Any binder for FliS, a flagellar protein from a bacterium of the Gammaproteobacteria, faces a problem of chemical bookkeeping. Covering nonpolar side chains on the target's helices is favorable, but covering polar ones strips away their water, a cost that new hydrogen bonds or salt bridges must repay. The binder has to manage both while keeping its own shape.

The target sequence is: MNTNVAANAYRSVKRASIAEGSTPHSLISQLYIGAIDSIAVLINADTQNTQLRTHHINKSVAIINELQASLHRPDEDEIAGNLFSLYAYIVDQLQLERKNDNNADLQACLSILNSLQGAWSEITIAESSQ

The starting design, a 75-residue minibinder with two helices, is: MSEEEEEKRKSFRKRLREVARELREVFKEQKEQRESGEENAEAKEEAREALEKAVKRLADLLREYLRAQAEALQQ

Predicted starting complex, target first:
Amino acid sequence: MNTNVAANAYRSVKRASIAEGSTPHSLISQLYIGAIDSIAVLINADTQNTQLRTHHINKSVAIINELQASLHRPDEDEIAGNLFSLYAYIVDQLQLERKNDNNADLQACLSILNSLQGAWSEITIAESSQ
Amino acid sequence: MSEEEEEKRKSFRKRLREVARELREVFKEQKEQRESGEENAEAKEEAREALEKAVKRLADLLREYLRAQAEALQQ
Repeated sequence: MNTNVAANAYRSVKRASIAEGSTPHSLISQLYIGAIDSIAVLINADTQNTQLRTHHINKSVAIINELQASLHRPDEDEIAGNLFSLYAYIVDQLQLERKNDNNADLQACLSILNSLQGAWSEITIAESSQ
Repeated sequence: MSEEEEEKRKSFRKRLREVARELREVFKEQKEQRESGEENAEAKEEAREALEKAVKRLADLLREYLRAQAEALQQ
């Protein structure tokens, strides 16, 4: 939960560079970071700030949809199938948030995305070390 | 494939199927709680904890798979 100045700066730089021909693994990592950042804004947003909330709900949903669409053979691959289910869960939570439904659990969404981003980061590190 | 490698592959797939089952059960429970409209903070907390536990297991399985691949390439 606690982030330092260096971690925040890293996320900003990573987002700024994503459009400049990132590797496929770096692109996925940036999608995770973008969704995490956007959902964090939602958690802290004033409920009455409809424009900010709508913007970040739409952005988060678009990012998760892109992650879900990038999966290879989710009907056949058990890992991809599990990821597909988690992405569907996150989108469902974001739609509940859009409706101001008290059952929305955006903290659970952040926990999911942080866990997945952490595992995905190990893929990027292993590739670059070769 | 050796007998030991076959058993490791079966164990890995079994753990993946267990995670899938756990996710389905948590999603079903959360949907039922939402549709009932009844406030039950203890049940909601238990479902959230189960969800987080299942996700952590999935992330650990993904790490395990990728580390094994990376070690094989570093020979």

All structures here are computed, so read every effect on binding as a prediction, never a measurement. Each variant is built from and compared with the template, the best design so far. Mutations are always in the binder. The first template is the starting design, whose position on FliS is too uncertain for any contacts to be assigned.

The first variant makes the mutation R to Y at position 63, in the binder's second helix. The predicted consequence is that binding worsens. Tyrosine replaces a flexible positive charge with a neutral ring, but neither design docks convincingly, so no particular contact can be blamed.

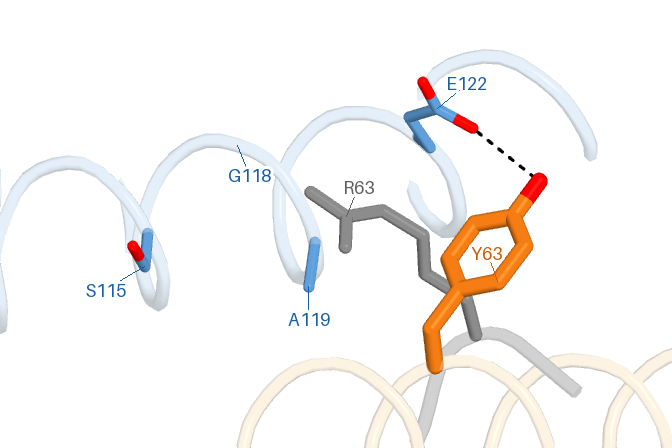
R to Y at position 63 is shown near target S115, G118, A119 and E122, with the old side chain gray, the new one orange and the target's residues blue. Here and below, any dashes link polar atoms that lie close in one sampled model; the text counts only contacts that most of the models share.

The next variant combines L to I at position 23 and R to P at position 34, both in the first helix, with K to R at position 44 in the second. One would expect it to bind more weakly than the template. Its placement remains uncertain. Proline lacks the backbone NH that a helix uses for hydrogen bonding, which makes it a suspect, though the three mutations cannot be separated.

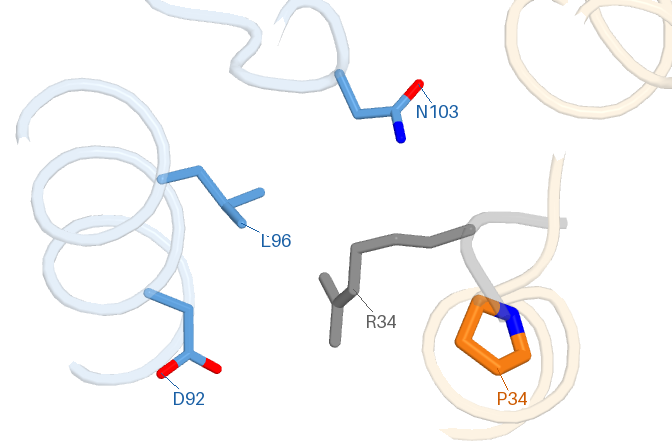
R to P at position 34 is shown with target D92, L96 and N103.

R to Y at position 34 changes that arginine alone. Here the mutation lowers predicted binding, and no reliable complex emerges. Both replacements at this position remove a positive charge, which may matter, although there is no interface on which to check the idea.

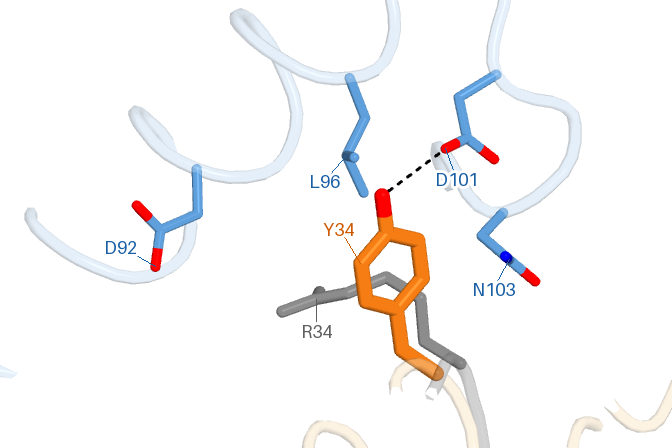
R to Y at position 34 is shown with target D92, L96, D101 and N103.

Q to A at position 30 trims a first-helix amide to a methyl group. This variant is predicted to lose affinity. Alanine suits helices but has no side-chain hydrogen bonds to offer; with the docking unresolved, the cause stays open.

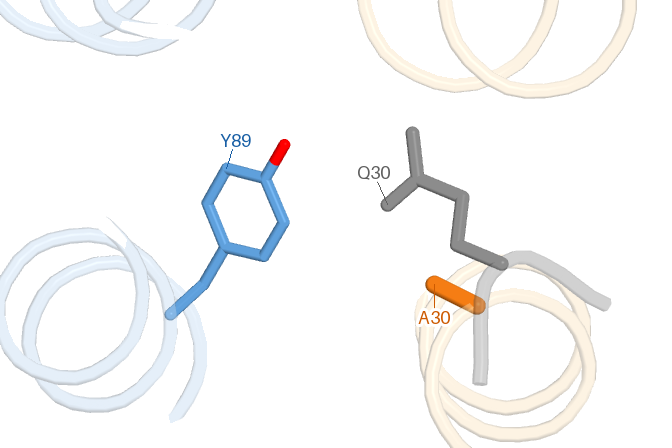
Q to A at position 30 is shown with target Y89.

L to Q at position 66 puts a polar side chain in place of a nonpolar one on the second helix. In the model, binding worsens and the binder still has no settled position. Glutamine is costlier to bury than leucine, which is one possible explanation.

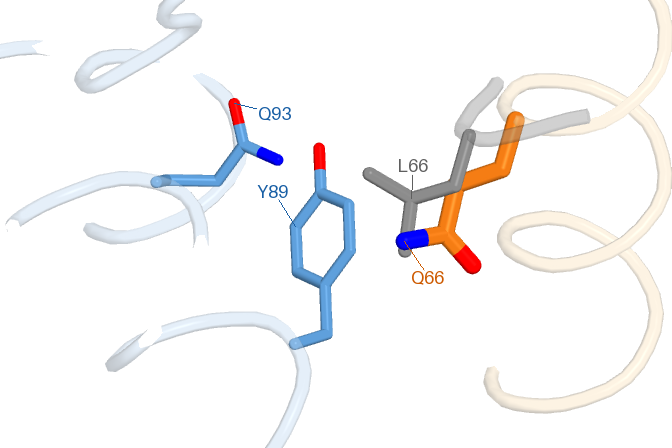
L to Q at position 66 is shown with target Y89 and Q93, the old binder laid onto the new pose.

R to H at position 17 alters the first helix. Weaker binding is expected, again without a trustworthy complex. Histidine is shorter than arginine and mostly uncharged at neutral pH, so it may be a poorer partner for an acidic surface.

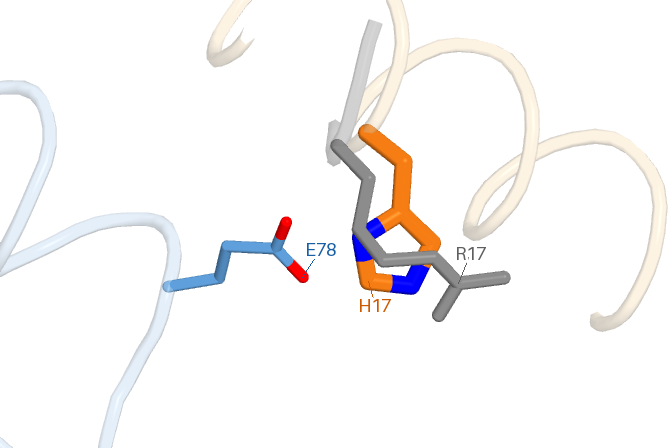
R to H at position 17 is shown with target E78.

Three second-helix mutations come together: V to I at position 55, L to M at position 62 and L to P at position 66. Here the combination lowers computed binding and leaves the docking undecided. The first two are conservative, whereas proline could distort the helix, but none is tested alone.

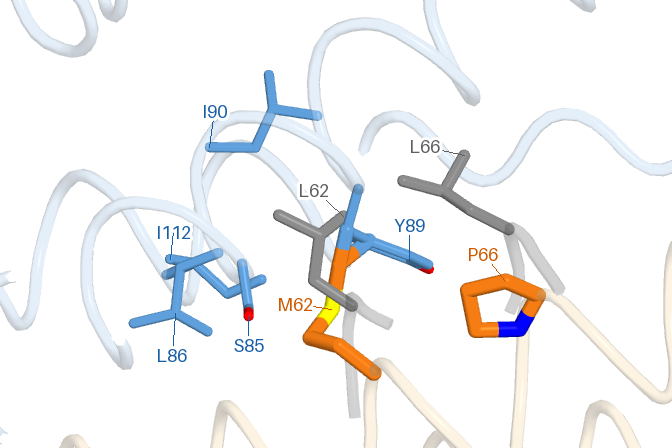
L to M at position 62 and L to P at position 66 are shown with target S85, L86, Y89, I90 and I112, the old binder laid onto the new pose.

L to P at position 62 changes a single leucine within the second helix. The variant loses affinity in the prediction and finds no definite site. A kinked helix or the loss of leucine's nonpolar surface could each contribute.

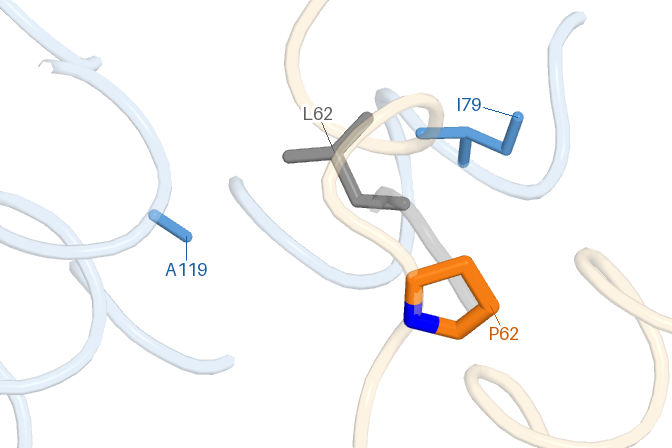
L to P at position 62 is shown with target I79 and A119.

F to A at position 27 removes an aromatic ring from the first helix. The modeled effect is that binding worsens. Less nonpolar surface is available for burial, though the uncertain placement cannot show where it is missed.

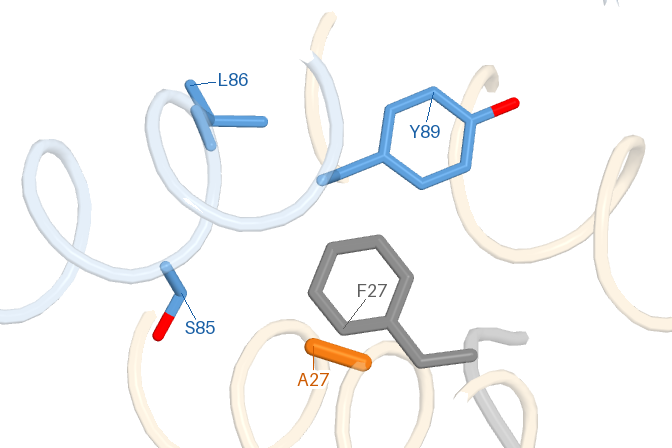
F to A at position 27 is shown with target S85, L86 and Y89.

F to Y at position 27 keeps the ring and adds a hydroxyl. One would expect this variant to bind more weakly than the template, and it too lacks a dependable complex. Since both a smaller and a more polar side chain fare worse, phenylalanine may suit this position in both shape and chemistry.

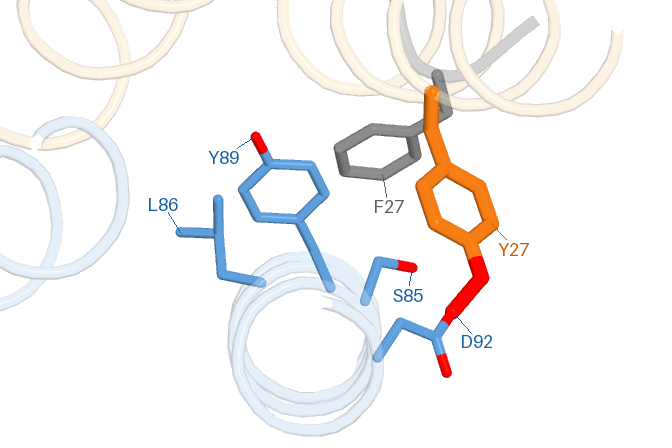
F to Y at position 27 is shown with target S85, L86, Y89 and D92.

L to A at position 16 shortens a first-helix leucine with no assignable target partner. Here the mutation raises predicted binding by a large margin, and the variant becomes the template. The binder now takes a well-defined position, in which A16 rests against target E78 and its backbone hydrogen bonds to target N82.

A backbone contact requires the helix to come very close to the target. The likely explanation is that leucine holds it too far away, or favors another arrangement of the binder, while a methyl group leaves room. Removing nonpolar bulk can therefore help when it lets the rest of a surface fit.

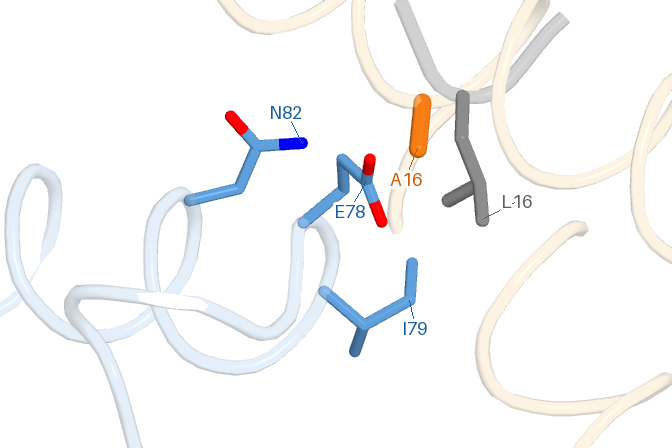
L to A at position 16 is shown with target E78, I79 and N82.

The next variant carries F to H at position 27, R to H at position 34 and R to Y at position 63. In the template, F27 lies against target S85 and Y89. R34 forms a salt bridge with target D92 and touches L96 and N103, while R63 lies along target A119 and E122 and pairs with the latter's charge.

This variant is predicted to lose a great deal of affinity, and the defined docking disappears. Giving up both salt bridges while making an aromatic contact more polar plausibly explains the loss. The individual shares are unknown, although replacing any of these residues alone is also unfavorable in the starting design.

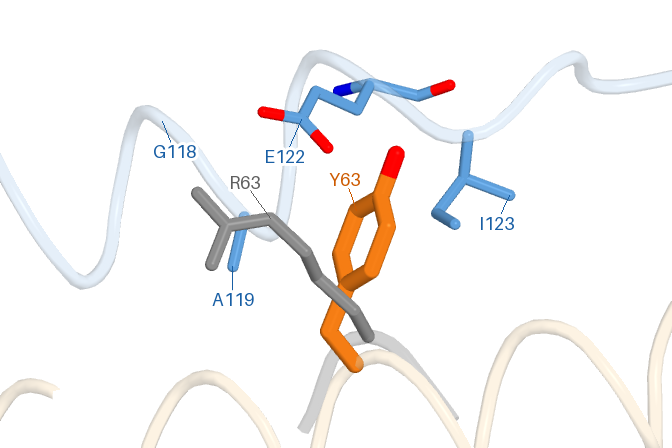
R to Y at position 63 is shown with target G118, A119, E122 and I123, the variant laid onto the template's pose.

L to I at position 23 and F to I at position 27 come with E to Q at position 52. Binder L23 contacts target N82 and L86, F27 covers S85 and Y89, and E52, on the second helix, only grazes S111. The predicted consequence is that binding worsens sharply.

I23 keeps L86 but loses N82, and I27 keeps Y89 but loses S85. Q52 still only grazes S111, and binder L61 slips off target I79. Isoleucine branches close to the backbone and cannot reproduce the shape of leucine or a flat ring, so poorer packing is a reasonable inference, without singling out one mutation.

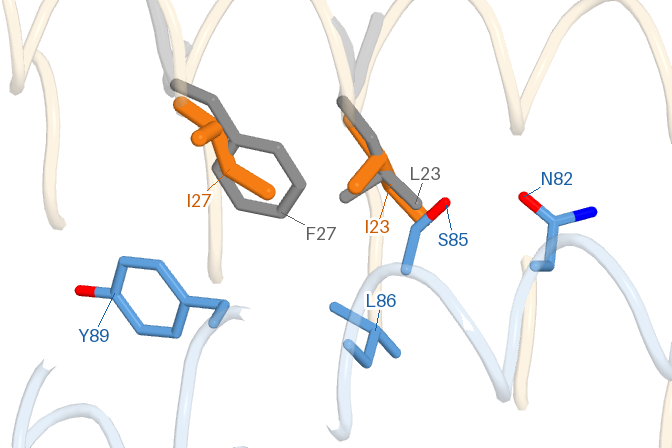
F to I at position 27 and L to I at position 23 are shown with target N82, S85, L86 and Y89.

Next come A to S at position 20, E to D at position 39 and R to K at position 63. The backbone of first-helix A20 hydrogen bonds to target N82, E39 sits in a loop without a lasting target contact, and R63 engages A119 and E122. One would expect this variant to bind about as tightly as the template, which stays in place.

S20 only brushes N82, and D39 remains out of contact. K63 preserves both the packing and the salt bridge to E122. Set beside the tyrosine variants, this suggests that position 63 needs a long, positively charged side chain, and that either arginine or lysine can serve.

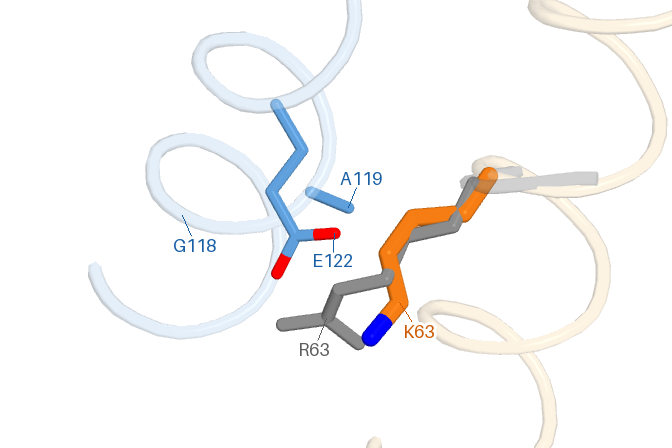
R to K at position 63 is shown with target G118, A119 and E122.

The following variant changes the second helix through E to R at position 49, E to L at position 52 and L to F at position 58. E49 has no persistent partner on the target, E52 skims S111, and L58 contacts N82 and L86. Here the mutations raise predicted binding, and all three pass into the new template.

F58 keeps leucine's partners and also reaches target I79, L83 and L116. L52 now sits against S111, while R49 makes no stable contact. The packing shifts elsewhere too: binder Y65 gains target I79 as L61 gives it up, L23 loses N82, and V55 loses L86. A larger ring filling a mostly nonpolar patch is an attractive explanation, but the gain belongs to the three mutations together.

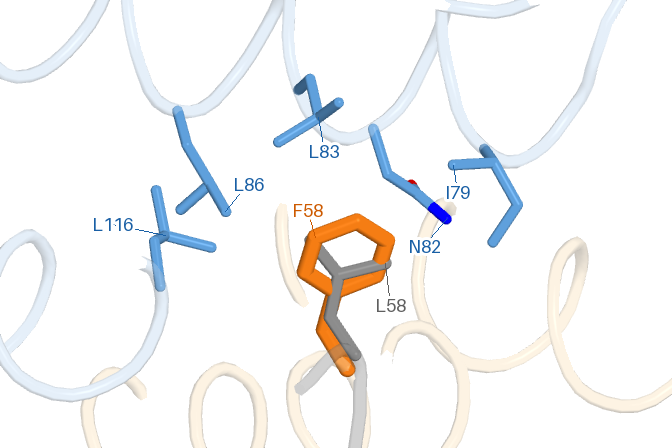
L to F at position 58 is shown with target I79, N82, L83, L86 and L116.

L to R at position 52, L to S at position 61 and L to V at position 66 replace three second-helix leucines. L52 rests on target S111, L61 has only a marginal contact with I79, and L66 presses against W120 and I123. The variant suffers a large predicted loss of affinity and no longer docks reliably.

Arginine brings charge to a packed position, serine removes nonpolar surface that may support the binder's own fold, and valine has less reach than leucine. Any of these could contribute. The earlier glutamine and proline variants are consistent with position 66 preferring leucine.

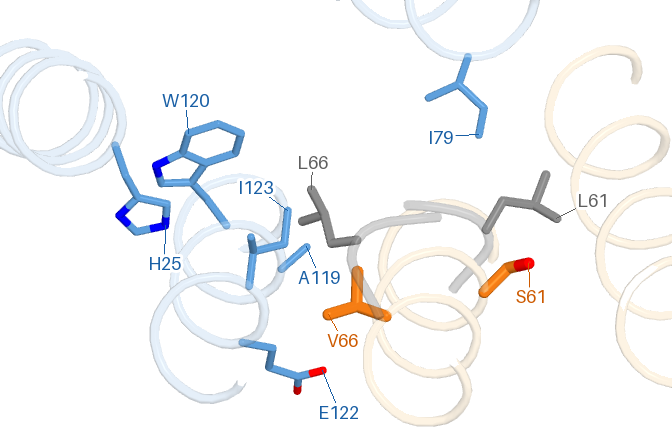
L to V at position 66 and L to S at position 61 are shown with target H25, I79, A119, W120, E122 and I123.

R to A at position 24, K to A at position 56 and Q to R at position 74 form the next variant. R24 in the first helix and K56 in the second have no regular contact with FliS, and Q74, near the binder's end, just reaches target Q130. In the prediction, binding holds, and the template is kept.

None of the new side chains engages the target consistently, although binder Q69 picks up a contact with target V5. Positive charges without a target partner appear more dispensable than those in salt bridges.

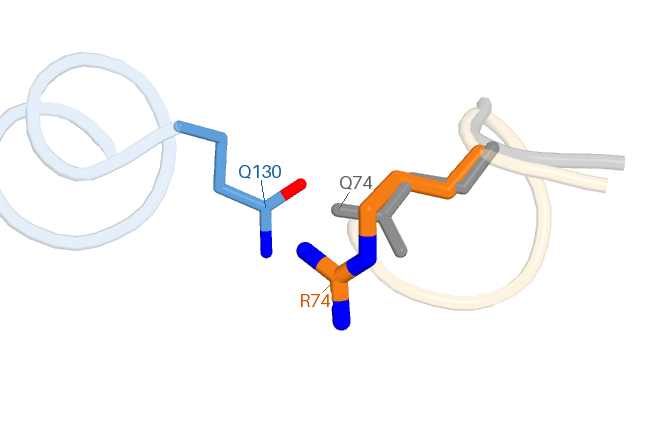
Q to R at position 74 is shown with target Q130.

A to G at position 20 removes the methyl group from a residue whose backbone hydrogen bonds to target N82. One would expect binding about as tight as the template's, and the mutation is not carried forward.

G20 keeps only a faint contact with N82. Meanwhile binder F27 gains packing on target L86, Q30 on Y89, and Y65 forms a hydrogen bond to D77. These adjustments may offset the loss. With serine also tolerated, the hydrogen bond at position 20 seems dispensable.

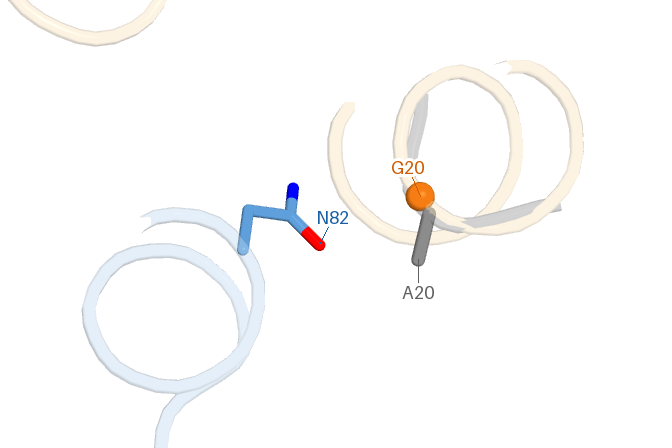
A to G at position 20 is shown with target N82.

Q to R at position 74 is now made alone, replacing the glutamine that brushes target Q130. Here the mutation keeps predicted binding roughly steady, and the template stands. R74 merely grazes target S129, so the added charge probably stays in water and contributes little.

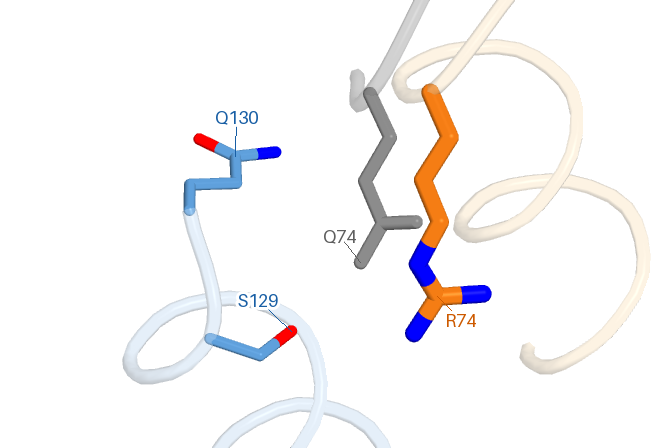
Q to R at position 74 is shown with target S129 and Q130.

The best design overall carries L to A at position 16, E to R at position 49, E to L at position 52 and L to F at position 58. It is predicted to bind far better than the starting design, through a confidently modeled interface.

Its sequence is: MSEEEEEKRKSFRKRAREVARELREVFKEQKEQRESGEENAEAKEEARRALLKAVKRFADLLREYLRAQAEALQQ

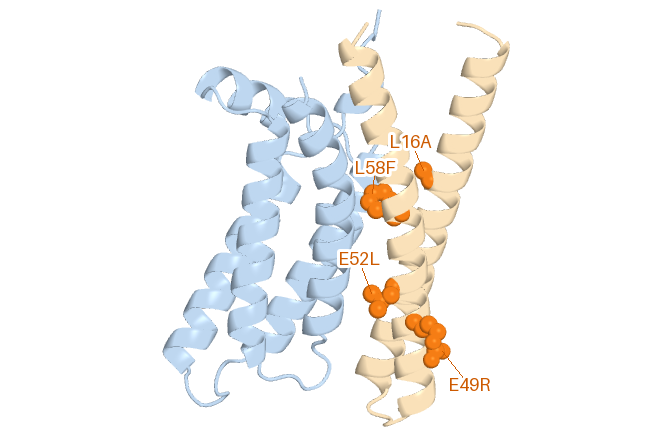
The final complex is shown with the target pale blue, the binder pale orange and the side chains that differ from the start as orange spheres.

For this target, the predictions favor a small side chain at binder position 16, where the first helix approaches target E78 and N82. This is the one mutation shown to help on its own. They also favor well-shaped nonpolar side chains across the middle of the interface: binder F58 among target I79, L83, L86 and L116, L23 on L86, and F27 on S85 and Y89. Along the second helix, binder L52, V55, L62 and L66 extend this packing to target S111, I112, A119, and W120 with I123, respectively.

Around that core, the models favor long, positive side chains facing the target's acids. Binder R13 and R17 pair with E78, R34 with D92, R48 with D105, and R63 and R67 with E122, though positions 13, 48 and 67 are untested. Binder Q30 adds a hydrogen bond to target Y89. Position 20 tolerates other small residues, and positions 24, 39, 56 and 74 appear forgiving. The predictions argue against leucine's bulk at position 16, proline within the helices, replacing the phenylalanine at position 27, making the packing leucines smaller or polar, and removing a positive charge that has an acidic partner.